# Shaping a nanobody against GL19547

The target is GL19547 from the pseudoobscura subgroup, possibly one domain of it: MSIQNLHTRDPFAEADAAGIQARPVHIRLQQRNGGRTITTVQGLSSGYDLKKVVRCCKKEFACNGTLLESPEYGQVIQLQGDQRLKIHQWLTKMQLASSDQLKVCGL

The starting nanobody, numbered sequentially along its chain: QVQLAESGGGLVQPGGSLRLSCSASGGTDGIFLMGWYRQAPGKQRELVASIHIFAIDETNYADSVKGRFTISRDNVEKRVYLEMNNLKPEDTAVYYCNAKTEYDDYWGQGTQVTVSS

All structures and binding effects described here come from computation, and none has been measured.

## 1. F32Y

The binder's F32, in CDR1, rests against target M94 and Q95. What happens when F32Y adds a hydroxyl to its ring?

Result: Predicted binding is stronger, and this mutant becomes the running best. Y32 touches the same residues, but the binder shifts, gaining a backbone hydrogen bond from I53 to target K52 while its D57 and E58 lose contacts. The benefit may come from this repositioning.

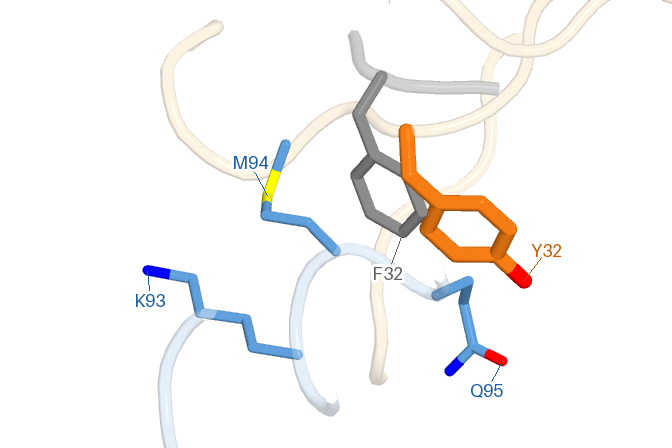
F32Y beside target K93, M94 and Q95, with the old side chain gray, the new one orange and target residues blue. Only one of the repeated predictions is pictured each time, with dashes for its possible hydrogen bonds; a bond that most other predictions lack is treated as absent in the text.

## 2. I56Y

In CDR2, I56 lies along the target loop G47, Y48 and D49, sharing a backbone hydrogen bond with G47. How does an aromatic ring fare here?

Result: Computed binding drops sharply. Y56 hydrogen-bonds to target D49, but the pose moves, and binder positions 52, 54 and 56 lose target Y48 while A55 picks it up. The lost packing probably outweighs the new bond.

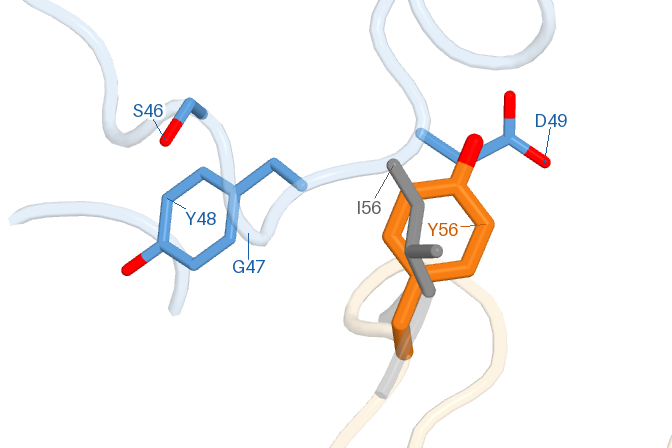
I56Y beside target S46, G47, Y48 and D49.

## 3. I53V

The CDR2 residue I53 makes a backbone hydrogen bond to target K52. Does trimming its side chain by one carbon matter?

Result: Predicted affinity is about the same, so the running best keeps I53. Valine preserves the bond, which suggests that the extra carbon contributes little.

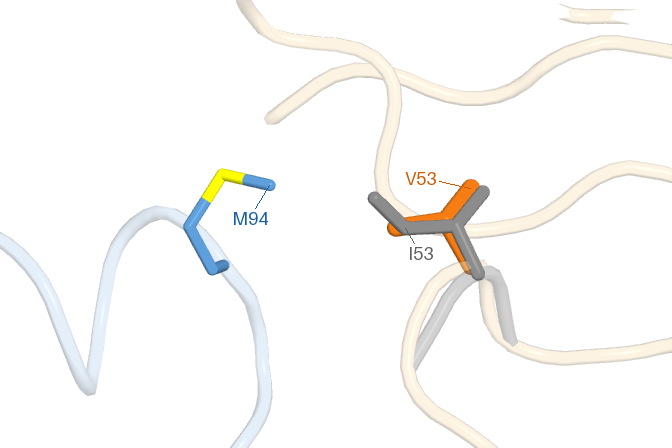
I53V near target M94.

## 4. F54W

F54, in CDR2, sits among target Y48, K52, V53, C56, W90 and L96, with its backbone bonded to that of D49. What does the larger tryptophan do in this mostly hydrophobic site?

Result: Predicted affinity falls. W54 keeps most contacts and trades target Y48 for M94, but the binder shifts, losing the I53 bond to target K52 and the Y32 contact with Q95. Binder E58 regains contacts, apparently too little to offset the cost of fitting a bigger ring.

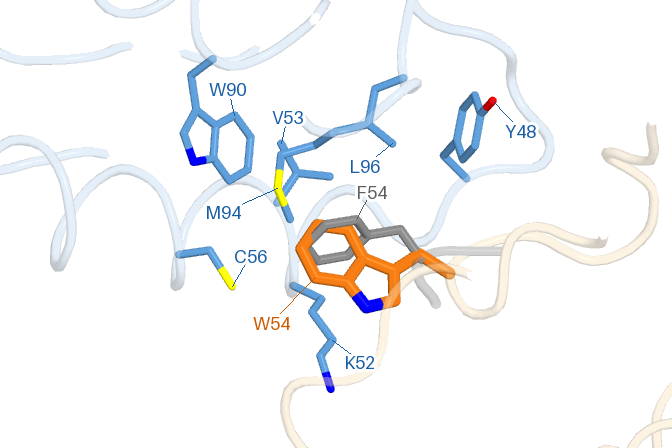
F54W among target Y48, K52, V53, C56, W90, M94 and L96.

## 5. F54S/I56N

Binder F54 occupies that hydrophobic site, and I56 covers the target loop from G47 to D49. What if both become small and polar?

Result: Predicted binding is far weaker, and the mutant cannot be placed reliably on the target. Loss of nonpolar surface is a likely cause, though this pair does not separate the two changes.

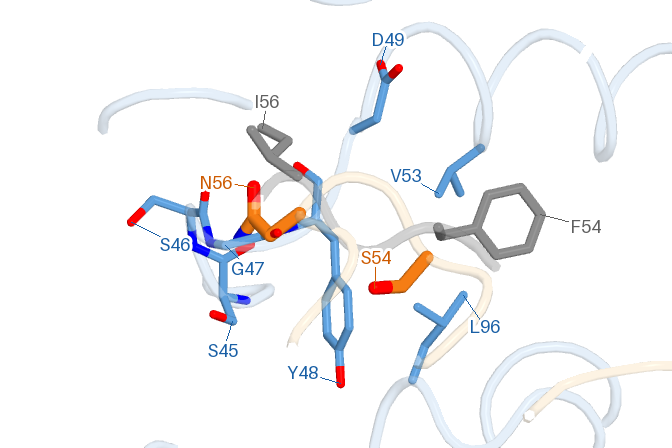
F54S/I56N laid onto the earlier pose, near target S45 to D49, V53 and L96.

## 6. D29E

D29, in CDR1, lies near target E60, and both are negatively charged. What comes of lengthening the side chain while keeping its charge?

Result: Computed binding hardly moves, and D29 stays. E29 only grazes target M94, and binder F54 loses target Y48. Any relief from repulsion may be offset by that loss.

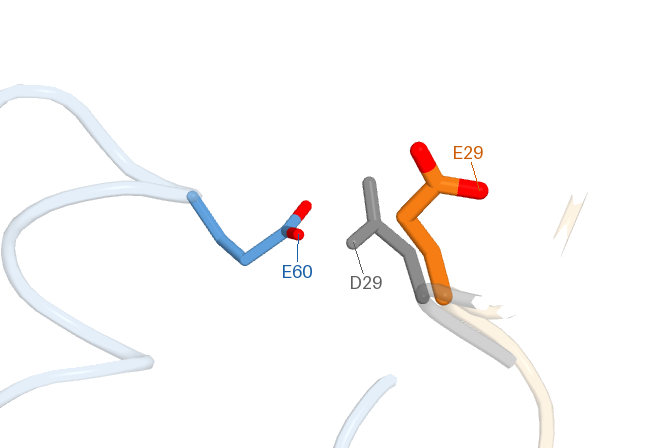
D29E near target E60.

## 7. I53F

Binder I53 reaches target K52 through a backbone bond, which in principle leaves its side chain free to vary. How does phenylalanine fare?

Result: Predicted affinity falls steeply, and no dependable pose emerges. Since valine is tolerated, the rigid, bulky ring may crowd its surroundings or distort CDR2.

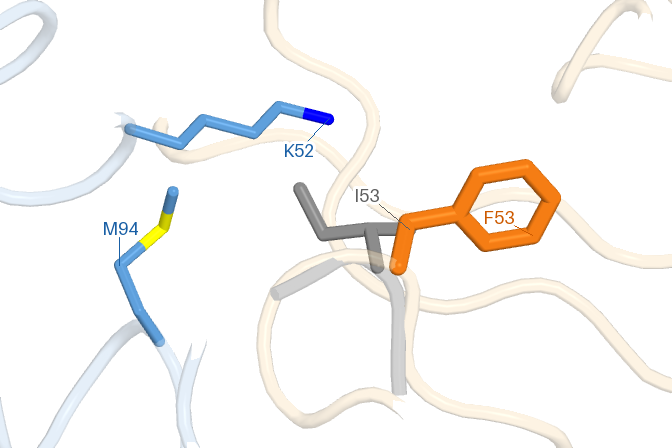
I53F near target K52 and M94.

## 8. A55F

A55, in CDR2, makes only glancing contact with target G47 and Y48. What happens when its methyl group grows into an aromatic side chain?

Result: Computed binding goes far down, leaving the binder's placement uncertain. A light contact need not mean spare room, and the ring plausibly fails to fit beside the target loop.

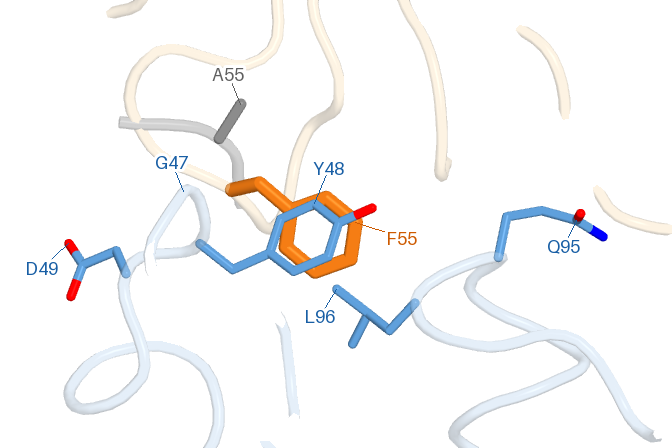
A55F laid onto the earlier pose, near target G47, Y48, D49, Q95 and L96.

## 9. D29K

Binder D29 still sits near the like-charged target E60. What does reversing its charge do?

Result: Predicted binding is much weaker, with no trustworthy pose. Proximity to E60 does not explain this, since lysine should attract it. One possibility is repulsion from the neighbouring target K59.

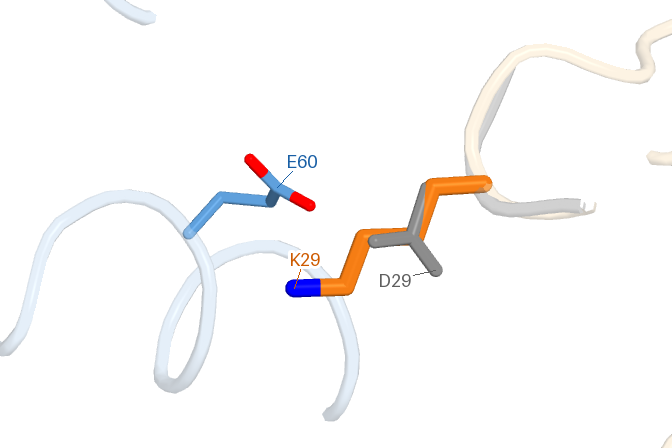
D29K laid onto the earlier pose, near target E60.

## 10. I56S

Binder I56 meets target G47 through its backbone and also lies against Y48 and D49. How does serine do, with F54 left in place?

Result: Predicted affinity drops a long way, and the complex has no reliable arrangement. Serine could make the same backbone bond, so the loop probably needs side-chain packing too.

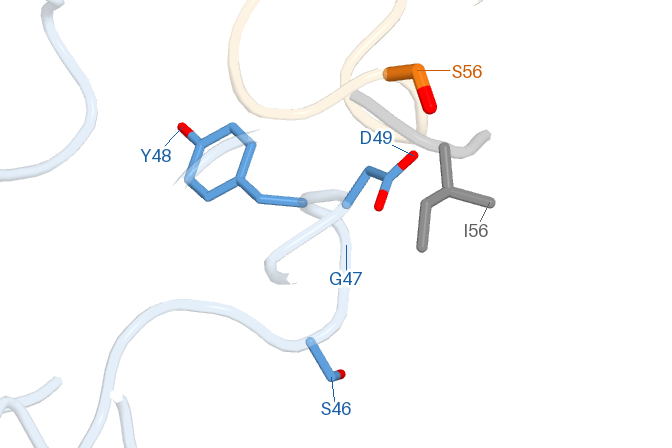
I56S laid onto the earlier pose, beside target S46 to D49.

## 11. I53M/E102A

Binder I53 bonds to target K52, while E102 in CDR3 leans on target K93. What follows from pairing a flexible methionine with a small, neutral alanine?

Result: Computed binding goes up, and both changes join F32Y in the running best. M53 keeps the backbone bond, and A102 touches target K93 and M94. In the shifted pose, binder D29 forms a salt bridge with K59 and binder H52 bonds to the Q95 backbone. H52 and F54 leave target Y48, and F54 exchanges W90 for M94. The new polar contacts may explain the gain, but neither change can be credited alone.

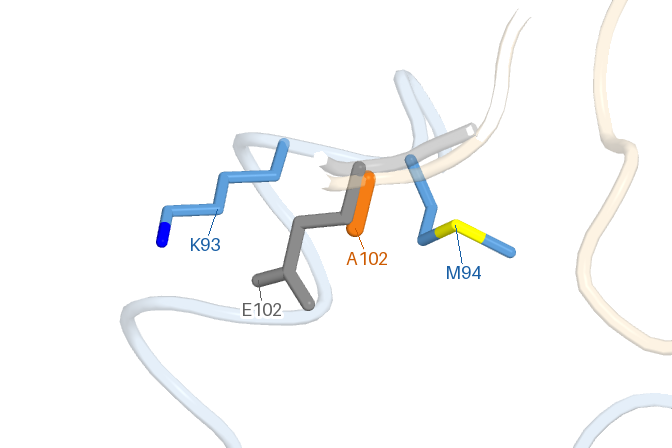
E102A beside target K93 and M94, with the old binder laid onto the new pose.

## 12. F54I

Binder F54 now contacts target K52, V53, C56 and M94, retaining its backbone bond to D49. Can another hydrophobic residue, isoleucine, take its place?

Result: Predicted binding is far weaker, and no convincing pose is found. Together with F54W, this suggests that the site selects for size and shape as well as hydrophobicity.

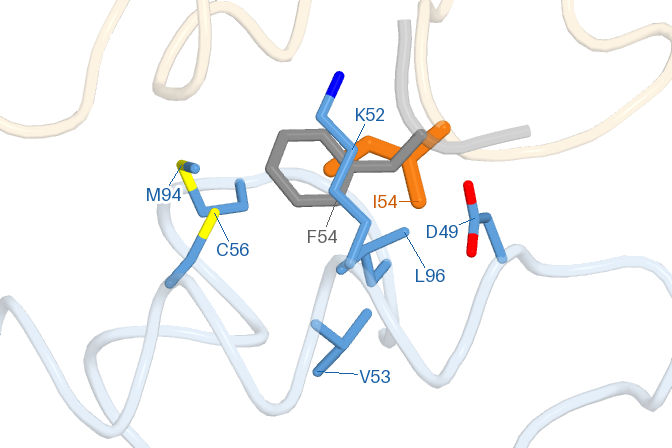
F54I among target D49, K52, V53, C56, M94 and L96.

## 13. M53L/A102L

Binder M53 bonds to target K52, and A102 sits against target K93 and M94. What does leucine do at both positions?

Result: Predicted affinity falls heavily. L102 adds contacts with target E60 and W90 and a backbone bond to K93, but L53 scarcely reaches K52. The D29 salt bridge and the H52 bond to target Q95 also vanish. Those losses probably outweigh the added packing, and either change could be responsible.

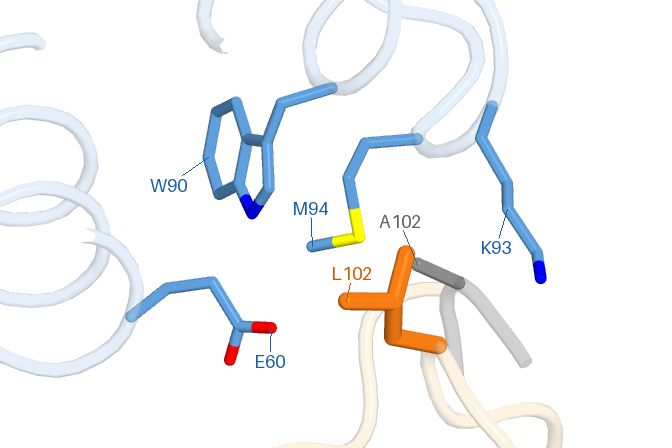
A102L among target E60, W90, K93 and M94.

## 14. I56Y

In the running best, binder I56 touches only target G47, where it keeps its backbone bond. How does tyrosine fare with I53M/E102A present?

Result: Predicted affinity rises, and I56Y is carried forward. Y56 retains the bond and spreads across target G47, Y48 and D49. The same change was very costly in mutant 2, so the pose that came with I53M/E102A seems to give the ring a place to lie.

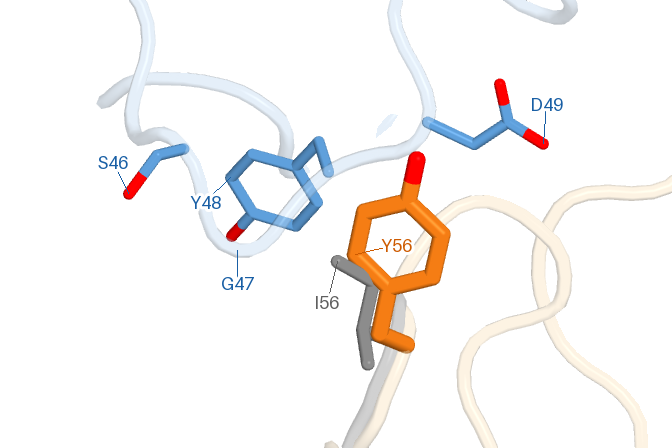
I56Y beside target S46, G47, Y48 and D49.

## 15. Y56K

Binder Y56 covers target G47, Y48 and the acidic D49. What does a positive charge bring here?

Result: Computed binding goes down sharply. K56 keeps only the G47 contacts and forms no salt bridge with D49. Covering this loop appears to matter more than complementing its charge.

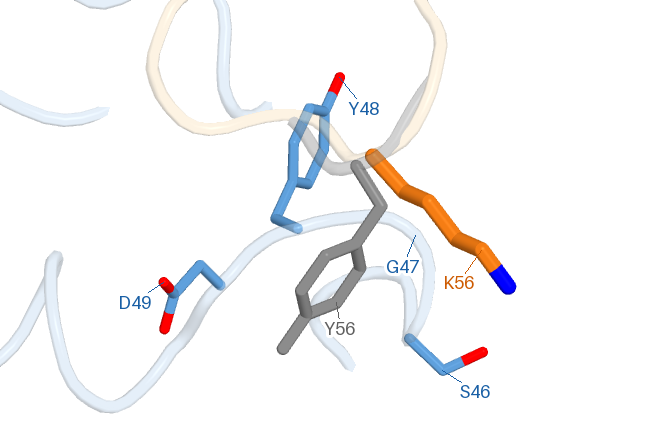
Y56K beside target S46, G47, Y48 and D49.

## 16. Y32F/Y56F

Binder Y32 touches target M94 and Q95 and now hydrogen-bonds to Q95, while Y56 covers the loop from G47 to D49. Does removing both hydroxyls matter?

Result: Predicted binding is essentially unchanged, and the running best keeps both tyrosines. F32 loses the hydrogen bond but adds target K93, and F56 keeps the loop contacts. The rings probably do most of the work in this pose, although opposing effects could cancel.

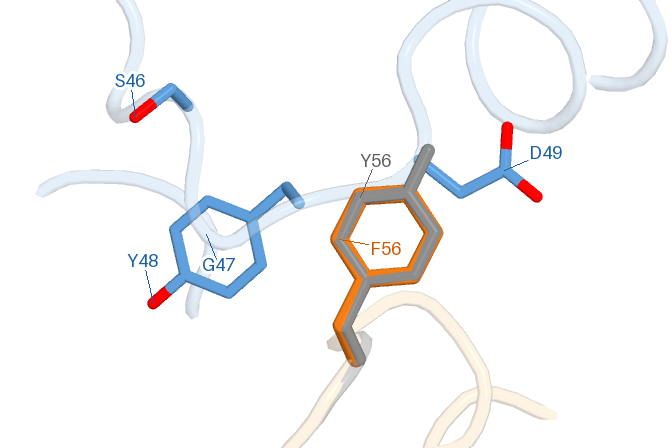
Y56F beside target S46, G47, Y48 and D49.

## What this target wants

The overall best design carries F32Y/I53M/I56Y/E102A, and its predicted binding is far stronger than that of the starting nanobody.

Its sequence: QVQLAESGGGLVQPGGSLRLSCSASGGTDGIYLMGWYRQAPGKQRELVASIHMFAYDETNYADSVKGRFTISRDNVEKRVYLEMNNLKPEDTAVYYCNAKTAYDDYWGQGTQVTVSS

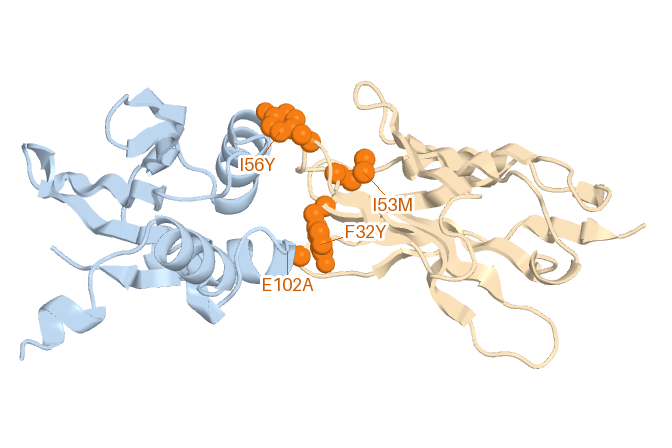
The final complex, with the target pale blue, the binder pale orange and the side chains that differ from the start as orange spheres.

The predictions favor an interface built around CDR2. Binder F54 sets a phenyl ring against target K52, V53, C56 and M94, and no tested replacement matches it. The backbones of binder positions 54 and 56 pair with target D49 and G47, while H52 bonds to the backbone of target M94 and Q95. Position 56 favors substantial nonpolar surface, with an aromatic ring helping only once I53M/E102A is present.

Around this core, the predictions favor an aromatic residue at binder position 32 against target M94 and Q95, an acidic residue at 29 near target K59, and methionine at 53 together with alanine at 102. They disfavor phenylalanine at 53 or 55, tryptophan or isoleucine at 54, serine or lysine at 56, lysine at 29, and paired leucines at 53 and 102.